# Mutations in a minibinder against an SBBP repeat-containing protein

The surface covered by the binder consists mainly of β-strands, with adjoining loops, on an SBBP repeat-containing protein from a Candidatus Lokiarchaeota archaeon. The sequence shown may be one domain of that protein.

Target: MASSTESPLLQEWNKTWGGASGEDGMAVAVAADGSVYLAGVTDSFGAGSNDAFLAKYNAAGVQQWNVTWGNANSDQGRAVAVATDGSVYLAGSTNSFGAGNFDAFLAKYNAAGMQQ

Starting 73-residue binder: QKIEMDMNKEDAKAILEALTSILDDMEDDEEEEDSDDDRRFRRHLEKMRKDVEEFAKKSSDGYQKVEFDLISS

Backbone model:
Amino acid sequence: MASSTESPLLQEWNKTWGGASGEDGMAVAVAADGSVYLAGVTDSFGAGSNDAFLAKYNAAGVQQWNVTWGNANSDQGRAVAVATDGSVYLAGSTNSFGAGNFDAFLAKYNAAGMQQ
Amino acid sequence: QKIEMDMNKEDAKAILEALTSILDDMEDDEEEEDSDDDRRFRRHLEKMRKDVEEFAKKSSDGYQKVEFDLISS
């Protein structure tokens, strides 16, 4: 009797981001419309330093957009949260101000991935 | 340097979830994280969370402007 009744345990979809270098997913949030936002750290864009990243996936697991936050310094996306109006908040650490110290940052994006 | 956001109660809730997640992540063995940089970062996050918590307690009327300090001086 072969049955696949483990749909809650079946992997419905999976996605990997970056894959080959120092990408780390740090946090995930799910919006009311089923969108999934992933925040973390990447160095795959060739800057030689880590940047914070934020990526949006729809409920079917299709990436809608991704963005990075930061510049030549080390920046990490540490958390992501979604407001009911679709605004997305990325929070994390940055040393982009050149002091060698890590400060907190908070960035707001609209649902299209544009920083507000 | 400051950022200014239009916030309502739901924005505040989302921001609190994000800030709390970072602070919980930092709450591990305190005996290992004792640098001035770590303490400064934690205090900055705590201040932001406190400001947002106070906003959320007072707000029931839709969007209001909230300012955050971005500088660590």

All structures and binding effects here come from computation rather than measurement. Each design is made from, and compared with, the template, meaning the best design so far. Mutations are always in the binder. The first template is the starting binder, which cannot be placed reliably on the target.

## Design 1: Glu10 to Asp, Phe41 to Glu

The predicted effect of these mutations is inconsequential. They shorten an acidic side chain in helix 1 and replace an aromatic ring in helix 3 with a charge. Neither binder has a reliable placement, and the template stays.

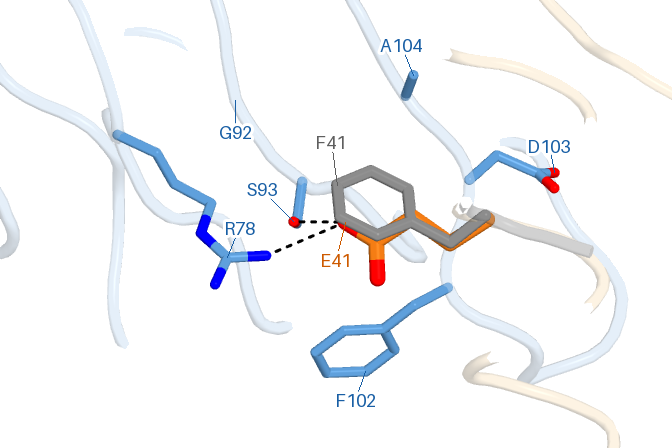
Phe41 to Glu near target Arg78, Gly92, Ser93 and Phe102 to Ala104, with the old side chain gray, the new one orange and target residues blue. Throughout, dashed lines are the polar contacts of just the one model drawn; the text goes by what most predictions agree on, which may be fewer bonds.

## Design 2: Phe41 to Glu, Ile71 to Ser

This variant is predicted to bind less tightly than the template. Two hydrophobic side chains, in helix 3 and a loop, become polar, but no dependable contacts explain the result. Neither mutation is kept.

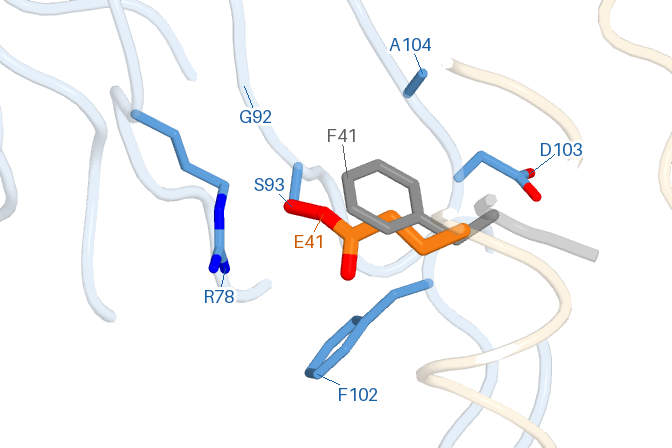
Phe41 to Glu with target Arg78, Gly92, Ser93 and Phe102 to Ala104.

## Design 3: Ile15 to Tyr, Glu17 to Leu, Phe41 to Met

Introduced into the template, these mutations produce a predicted loss in binding. Helix 1 gains a ring and sheds a charge, while helix 3 loses a ring. Placement remains uncertain, leaving the loss unexplained.

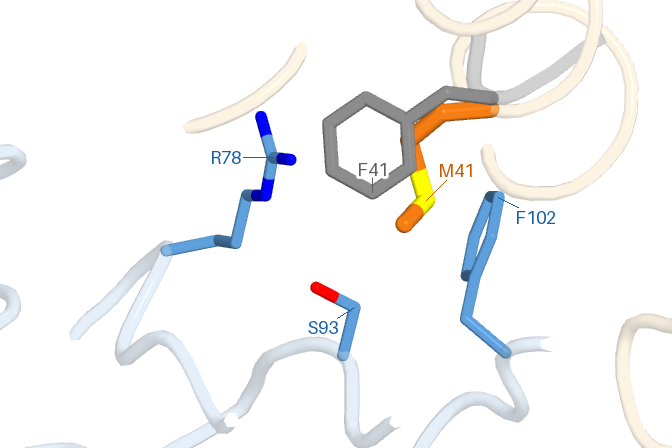
Phe41 to Met with target Arg78, Ser93 and Phe102, the old binder laid onto the new pose.

## Design 4: Glu10 to Ala, Glu17 to Ile, Phe41 to His

The expected affinity trails that of the template. Removing two acids from helix 1 and making the ring at 41 more polar again yields no interpretable interface. The starting binder remains the template.

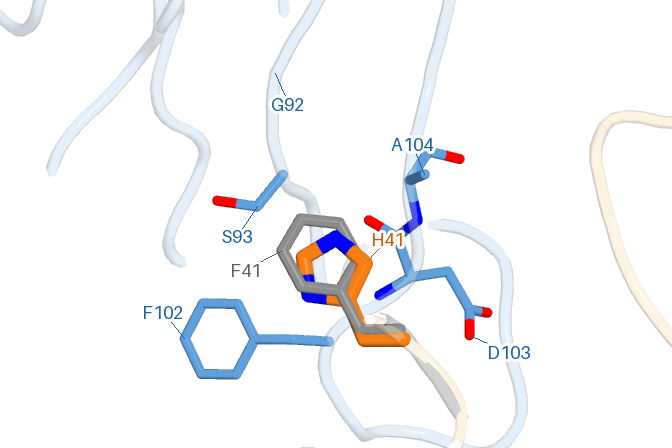
Phe41 to His with target Gly92, Ser93 and Phe102 to Ala104, the old binder laid onto the new pose.

## Design 5: Asp37 to Tyr, Ile71 to Ser

Modelled engagement of the target intensifies. The binder now takes a defined position, with Tyr37 of helix 3 lying against target Gly100, Asn101 and Phe102. A ring plausibly covers this glycine and aromatic patch better than a carboxylate does. Ser71 makes no persistent contact, although neither mutation is tested alone. Both enter the template.

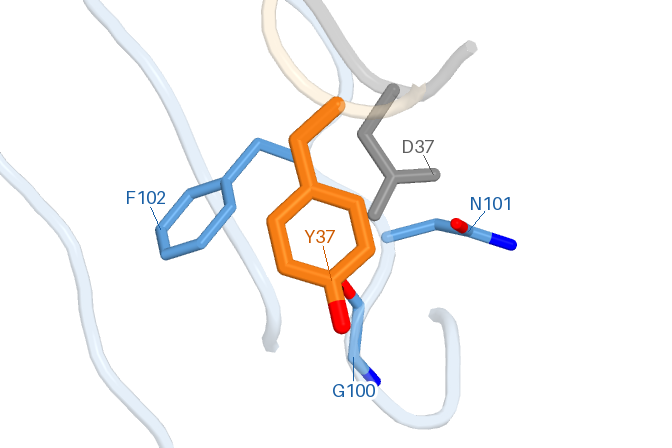
Asp37 to Tyr with target Gly100, Asn101 and Phe102.

## Design 6: Asp6 to Glu, Arg40 to Lys

This variant is predicted to engage the target far less strongly than the template. Asp6, in strand 1, grazes target Lys108 in the template, and Arg40, in helix 3, rests against target Asn101. Both mutations preserve charge, yet the defined placement disappears, suggesting that length or shape matters at one or both sites. Neither is kept.

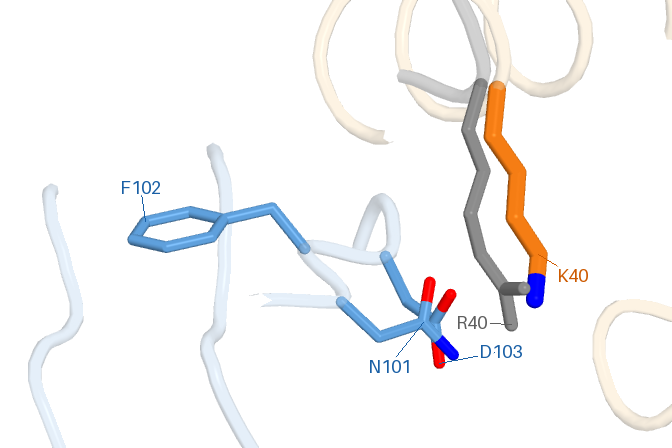
Arg40 to Lys with target Asn101, Phe102 and Asp103.

## Design 7: Glu10 to Asp, Asp38 to Tyr

The predicted effect is highly beneficial. Asp38 has no lasting contact, whereas Tyr38 meets target Phe102, plausibly adding aromatic burial. Asp10 retains the hydrogen bond of Glu10 to target Thr84, adds one to its backbone and lies against Thr84 and Ala83, though near the like charge of target Asp85.

Elsewhere, Glu32 gains a salt bridge with target Arg78, and Asp6 and Phe41 gain backbone hydrogen bonds with target Lys108 and Phe102, respectively. The whole interface seems to settle, and both mutations are carried forward with the credit shared.

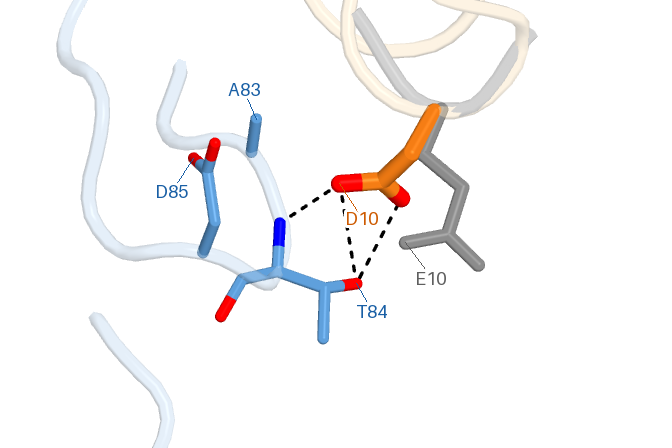
Glu10 to Asp with target Ala83, Thr84 and Asp85.

## Design 8: Ile3 to Glu, Asp6 to Gly

This variant is expected to bind far less tightly than the template. It loses the defined placement in which Ile3 contacts target Phe105 and Asp6 bonds with target Lys108. Glutamate is a poor partner for a nonpolar ring, and glycine may loosen strand 1; either could contribute. The template stays.

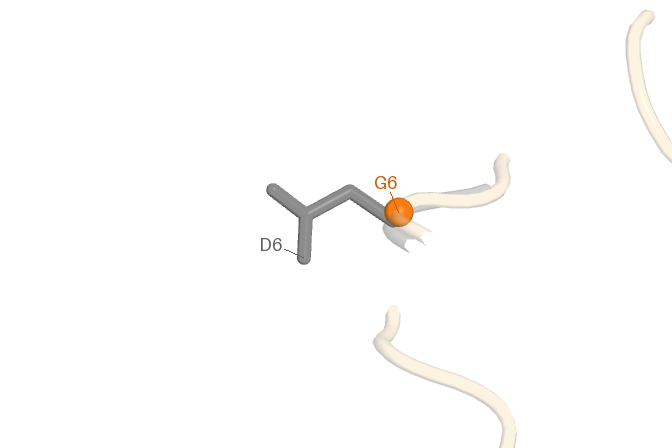
Asp6 to Gly, with no target residue close enough to be drawn.

## Design 9: Leu16 to Phe, Glu17 to Arg

These helix 1 mutations produce a predicted gain in binding. Glu17 rests on target Ala81, whereas Arg17 donates a hydrogen bond to the backbone of target Val82, which a carboxylate cannot ordinarily do. That bond may outweigh the contacts Ala14 loses with target Ala81 and Tyr89. Position 16 has no stable contact before or after, but an indirect contribution is possible. Both are kept.

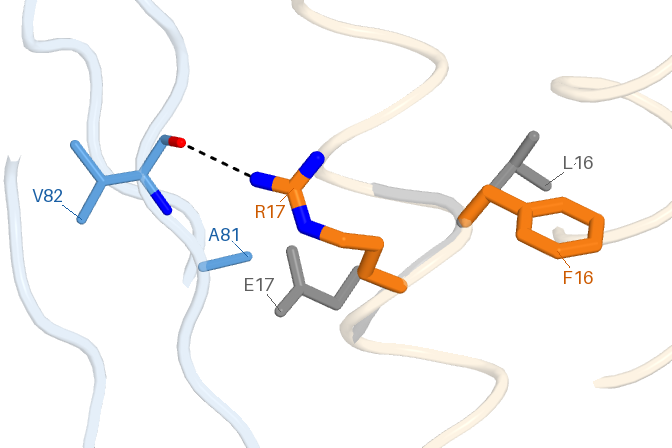
Glu17 to Arg and Leu16 to Phe with target Ala81 and Val82.

## Design 10: Ile22 to Arg, Lys57 to Arg, Asp69 to Gln

The expected affinity falls far below that of the template, and the binder can no longer be placed reliably. Of the original residues, only Ile22, in helix 1, consistently touches the target, at Arg78, Ala79 and Ala91. A long cation probably fits poorly against two alanines and another arginine. None of the mutations is kept.

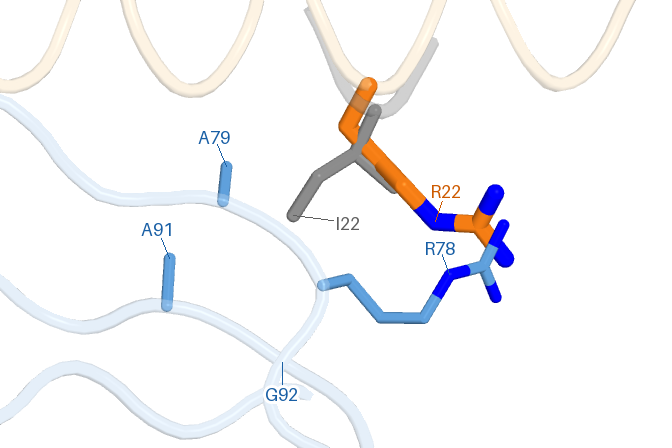
Ile22 to Arg with target Arg78, Ala79, Ala91 and Gly92, the variant laid onto the earlier design's pose.

## Design 11: Ile22 to Arg, Phe41 to Glu

Modelled engagement wanes sharply, and placement becomes uncertain. In the template, Phe41 spreads across target Gly92, Ser93, Phe102, Asp103 and Ala104. Glutamate would remove that cover and bring a like charge toward Asp103. Its mild showing in design 1 may reflect the lack of a settled interface to disrupt. Here Arg22 could also account for the loss. The template stays.

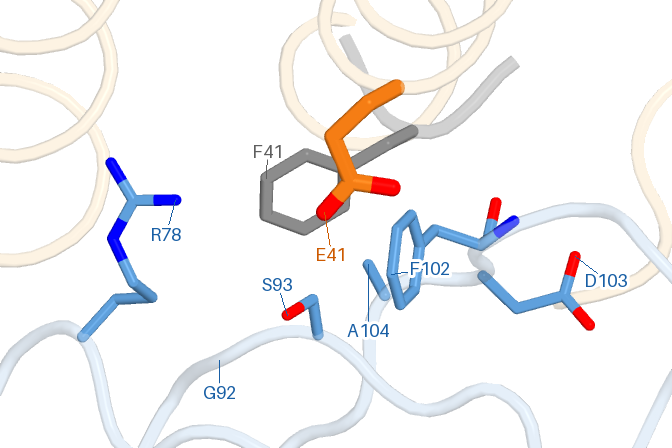
Phe41 to Glu with target Arg78, Gly92, Ser93 and Phe102 to Ala104, the variant laid onto the earlier design's pose.

## Design 12: Ile22 to Arg, Asp28 to Ala, Phe41 to Glu

This variant is predicted to engage the target far less strongly than the template. Asp28, in helix 1, has no regular target contact, and removing its charge does not restore a defined placement when both hydrophobic residues are replaced. The template is unchanged.

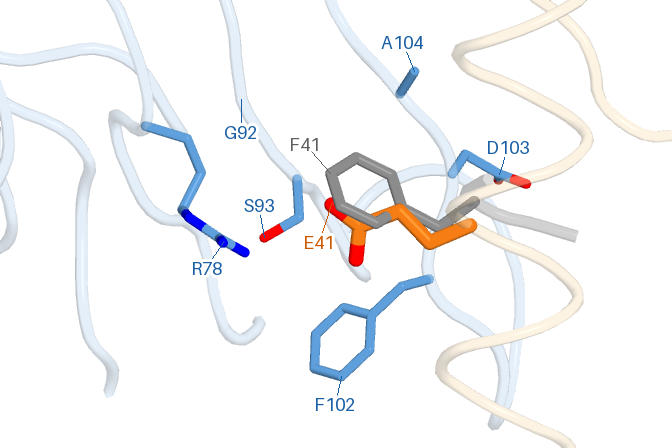
Phe41 to Glu with target Arg78, Gly92, Ser93 and Phe102 to Ala104, the variant laid onto the earlier design's pose.

## Design 13: Met5 to Leu, Ala14 to Ile, Leu45 to Ile

The predicted effect is beneficial. Ala14 reaches only target Ala83, whereas Ile14 spans target Ala81, Val82 and Ala83, plausibly filling space above this nonpolar strand. Leu5 preserves the contacts with target Tyr89 and Leu106, and Ile45 the contact with target Ala104.

Asp11 is no longer close to the like charge of target Asp85, but hydrogen bonds from Asp10 to target Thr84 and Arg17 to target Val82 are lost. All three mutations enter the template, their separate contributions unresolved.

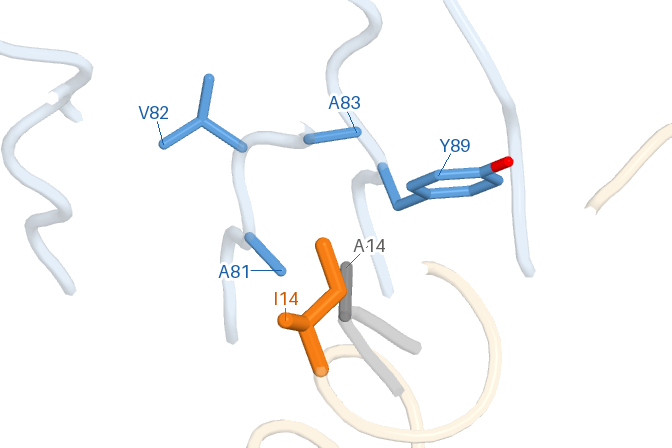
Ala14 to Ile with target Ala81, Val82, Ala83 and Tyr89.

## Design 14: His44 to Thr, Ile45 to Val

This variant is computed to bind far less tightly than the template. His44, in helix 3, contacts target Asp103 and Ala104 and hydrogen-bonds to the Ala104 backbone; Thr44 keeps only the packing against Ala104. Val45 scarcely reaches that alanine, and Ile3 shifts from target Phe105 to Leu106. The smaller side chains seem to fall short of the strand, and neither is kept.

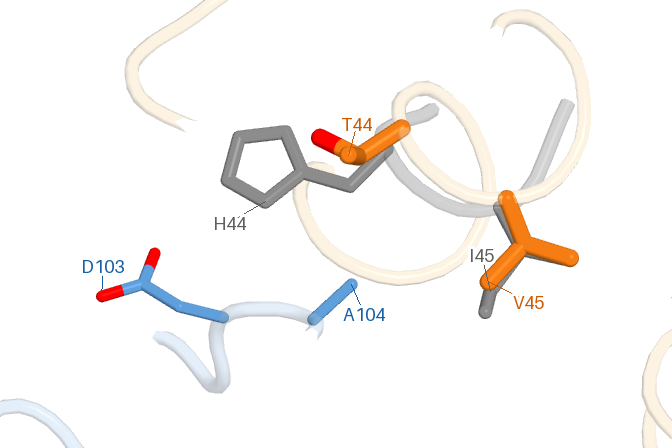
His44 to Thr and Ile45 to Val with target Asp103 and Ala104.

## Design 15: His44 to Met, Tyr63 to Trp

These mutations produce a large predicted loss in binding. Met44 still contacts target Asp103 and Ala104 but, like Thr44, lacks the backbone hydrogen bond. In a binder loop, Trp63 merely rests against target Asp85, to which Tyr63 hydrogen-bonds. Bulk apparently cannot replace one or both polar links. The template stays.

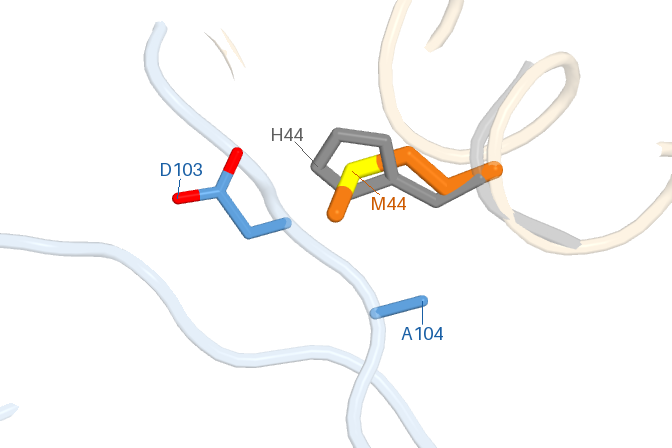
His44 to Met with target Asp103 and Ala104.

## Design 16: Ile15 to Arg, Leu19 to Ile, Ile22 to Val

The expected affinity trails the template's by a wide margin, and reliable placement is lost. Arg15 puts a charge where isoleucine meets target Tyr89 and Leu106. Ile19 reshapes a residue that only brushes target Ala91, and Val22 shortens the side chain covering target Arg78, Ala79 and Ala91. Together they probably spoil the hydrophobic face of helix 1, and none is kept.

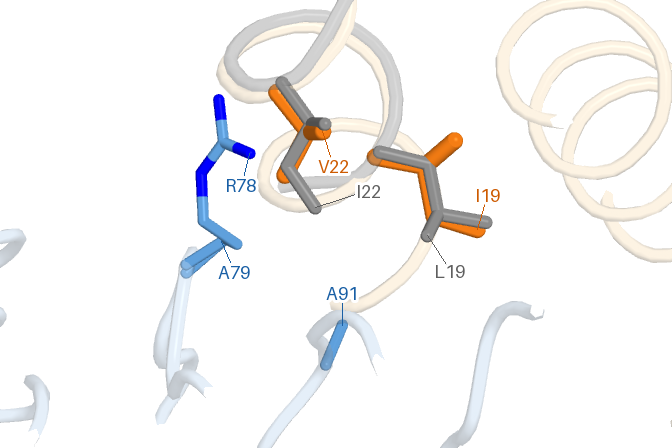
Ile22 to Val and Leu19 to Ile with target Arg78, Ala79 and Ala91, the variant laid onto the earlier design's pose.

## The resulting binder

Design 13 is the best overall, with a confidently modelled interface and far stronger predicted binding than the starting binder. It carries Leu5, Asp10, Ile14, Phe16, Arg17, Tyr37, Tyr38, Ile45 and Ser71.

Final sequence: QKIELDMNKDDAKIIFRALTSILDDMEDDEEEEDSDYYRRFRRHIEKMRKDVEEFAKKSSDGYQKVEFDLSSS

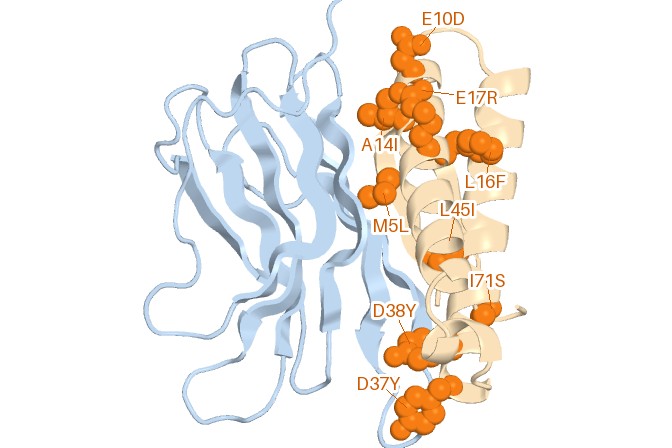
The final complex, with the target pale blue, the binder pale orange and side chains that differ from the start as orange spheres.

## What the target asks of a binder

The predictions favor aromatic side chains at binder positions 37, 38 and 41 around target Phe102. They favor aliphatic cover over the strands: Ile14 on target Ala81 to Ala83, Ile22 on Ala79 and Ala91, Ile3 on Phe105, Ile45 on Ala104, and Leu5 and Ile15 on Tyr89 and Leu106. Binder Met48 and Phe68 also meet target Leu106.

Polar links complete the modelled interface. Binder His44 hydrogen-bonds to the target Ala104 backbone, Tyr63 to target Asp85 and Asp11 to target Tyr89, while Asp6 makes backbone hydrogen bonds with target Tyr89 and Lys108. Binder Glu32 and Arg40 form salt bridges with target Arg78 and Asp103, respectively.

The predictions disfavor charges at binder positions 3, 15, 22 and 41, shorter side chains at 22, 44 and 45, and loss of the hydrogen bonds at 44 and 63. Even the charge-preserving changes at 6 and 40 fare badly together. Because every design combines mutations, each single-position preference remains an inference.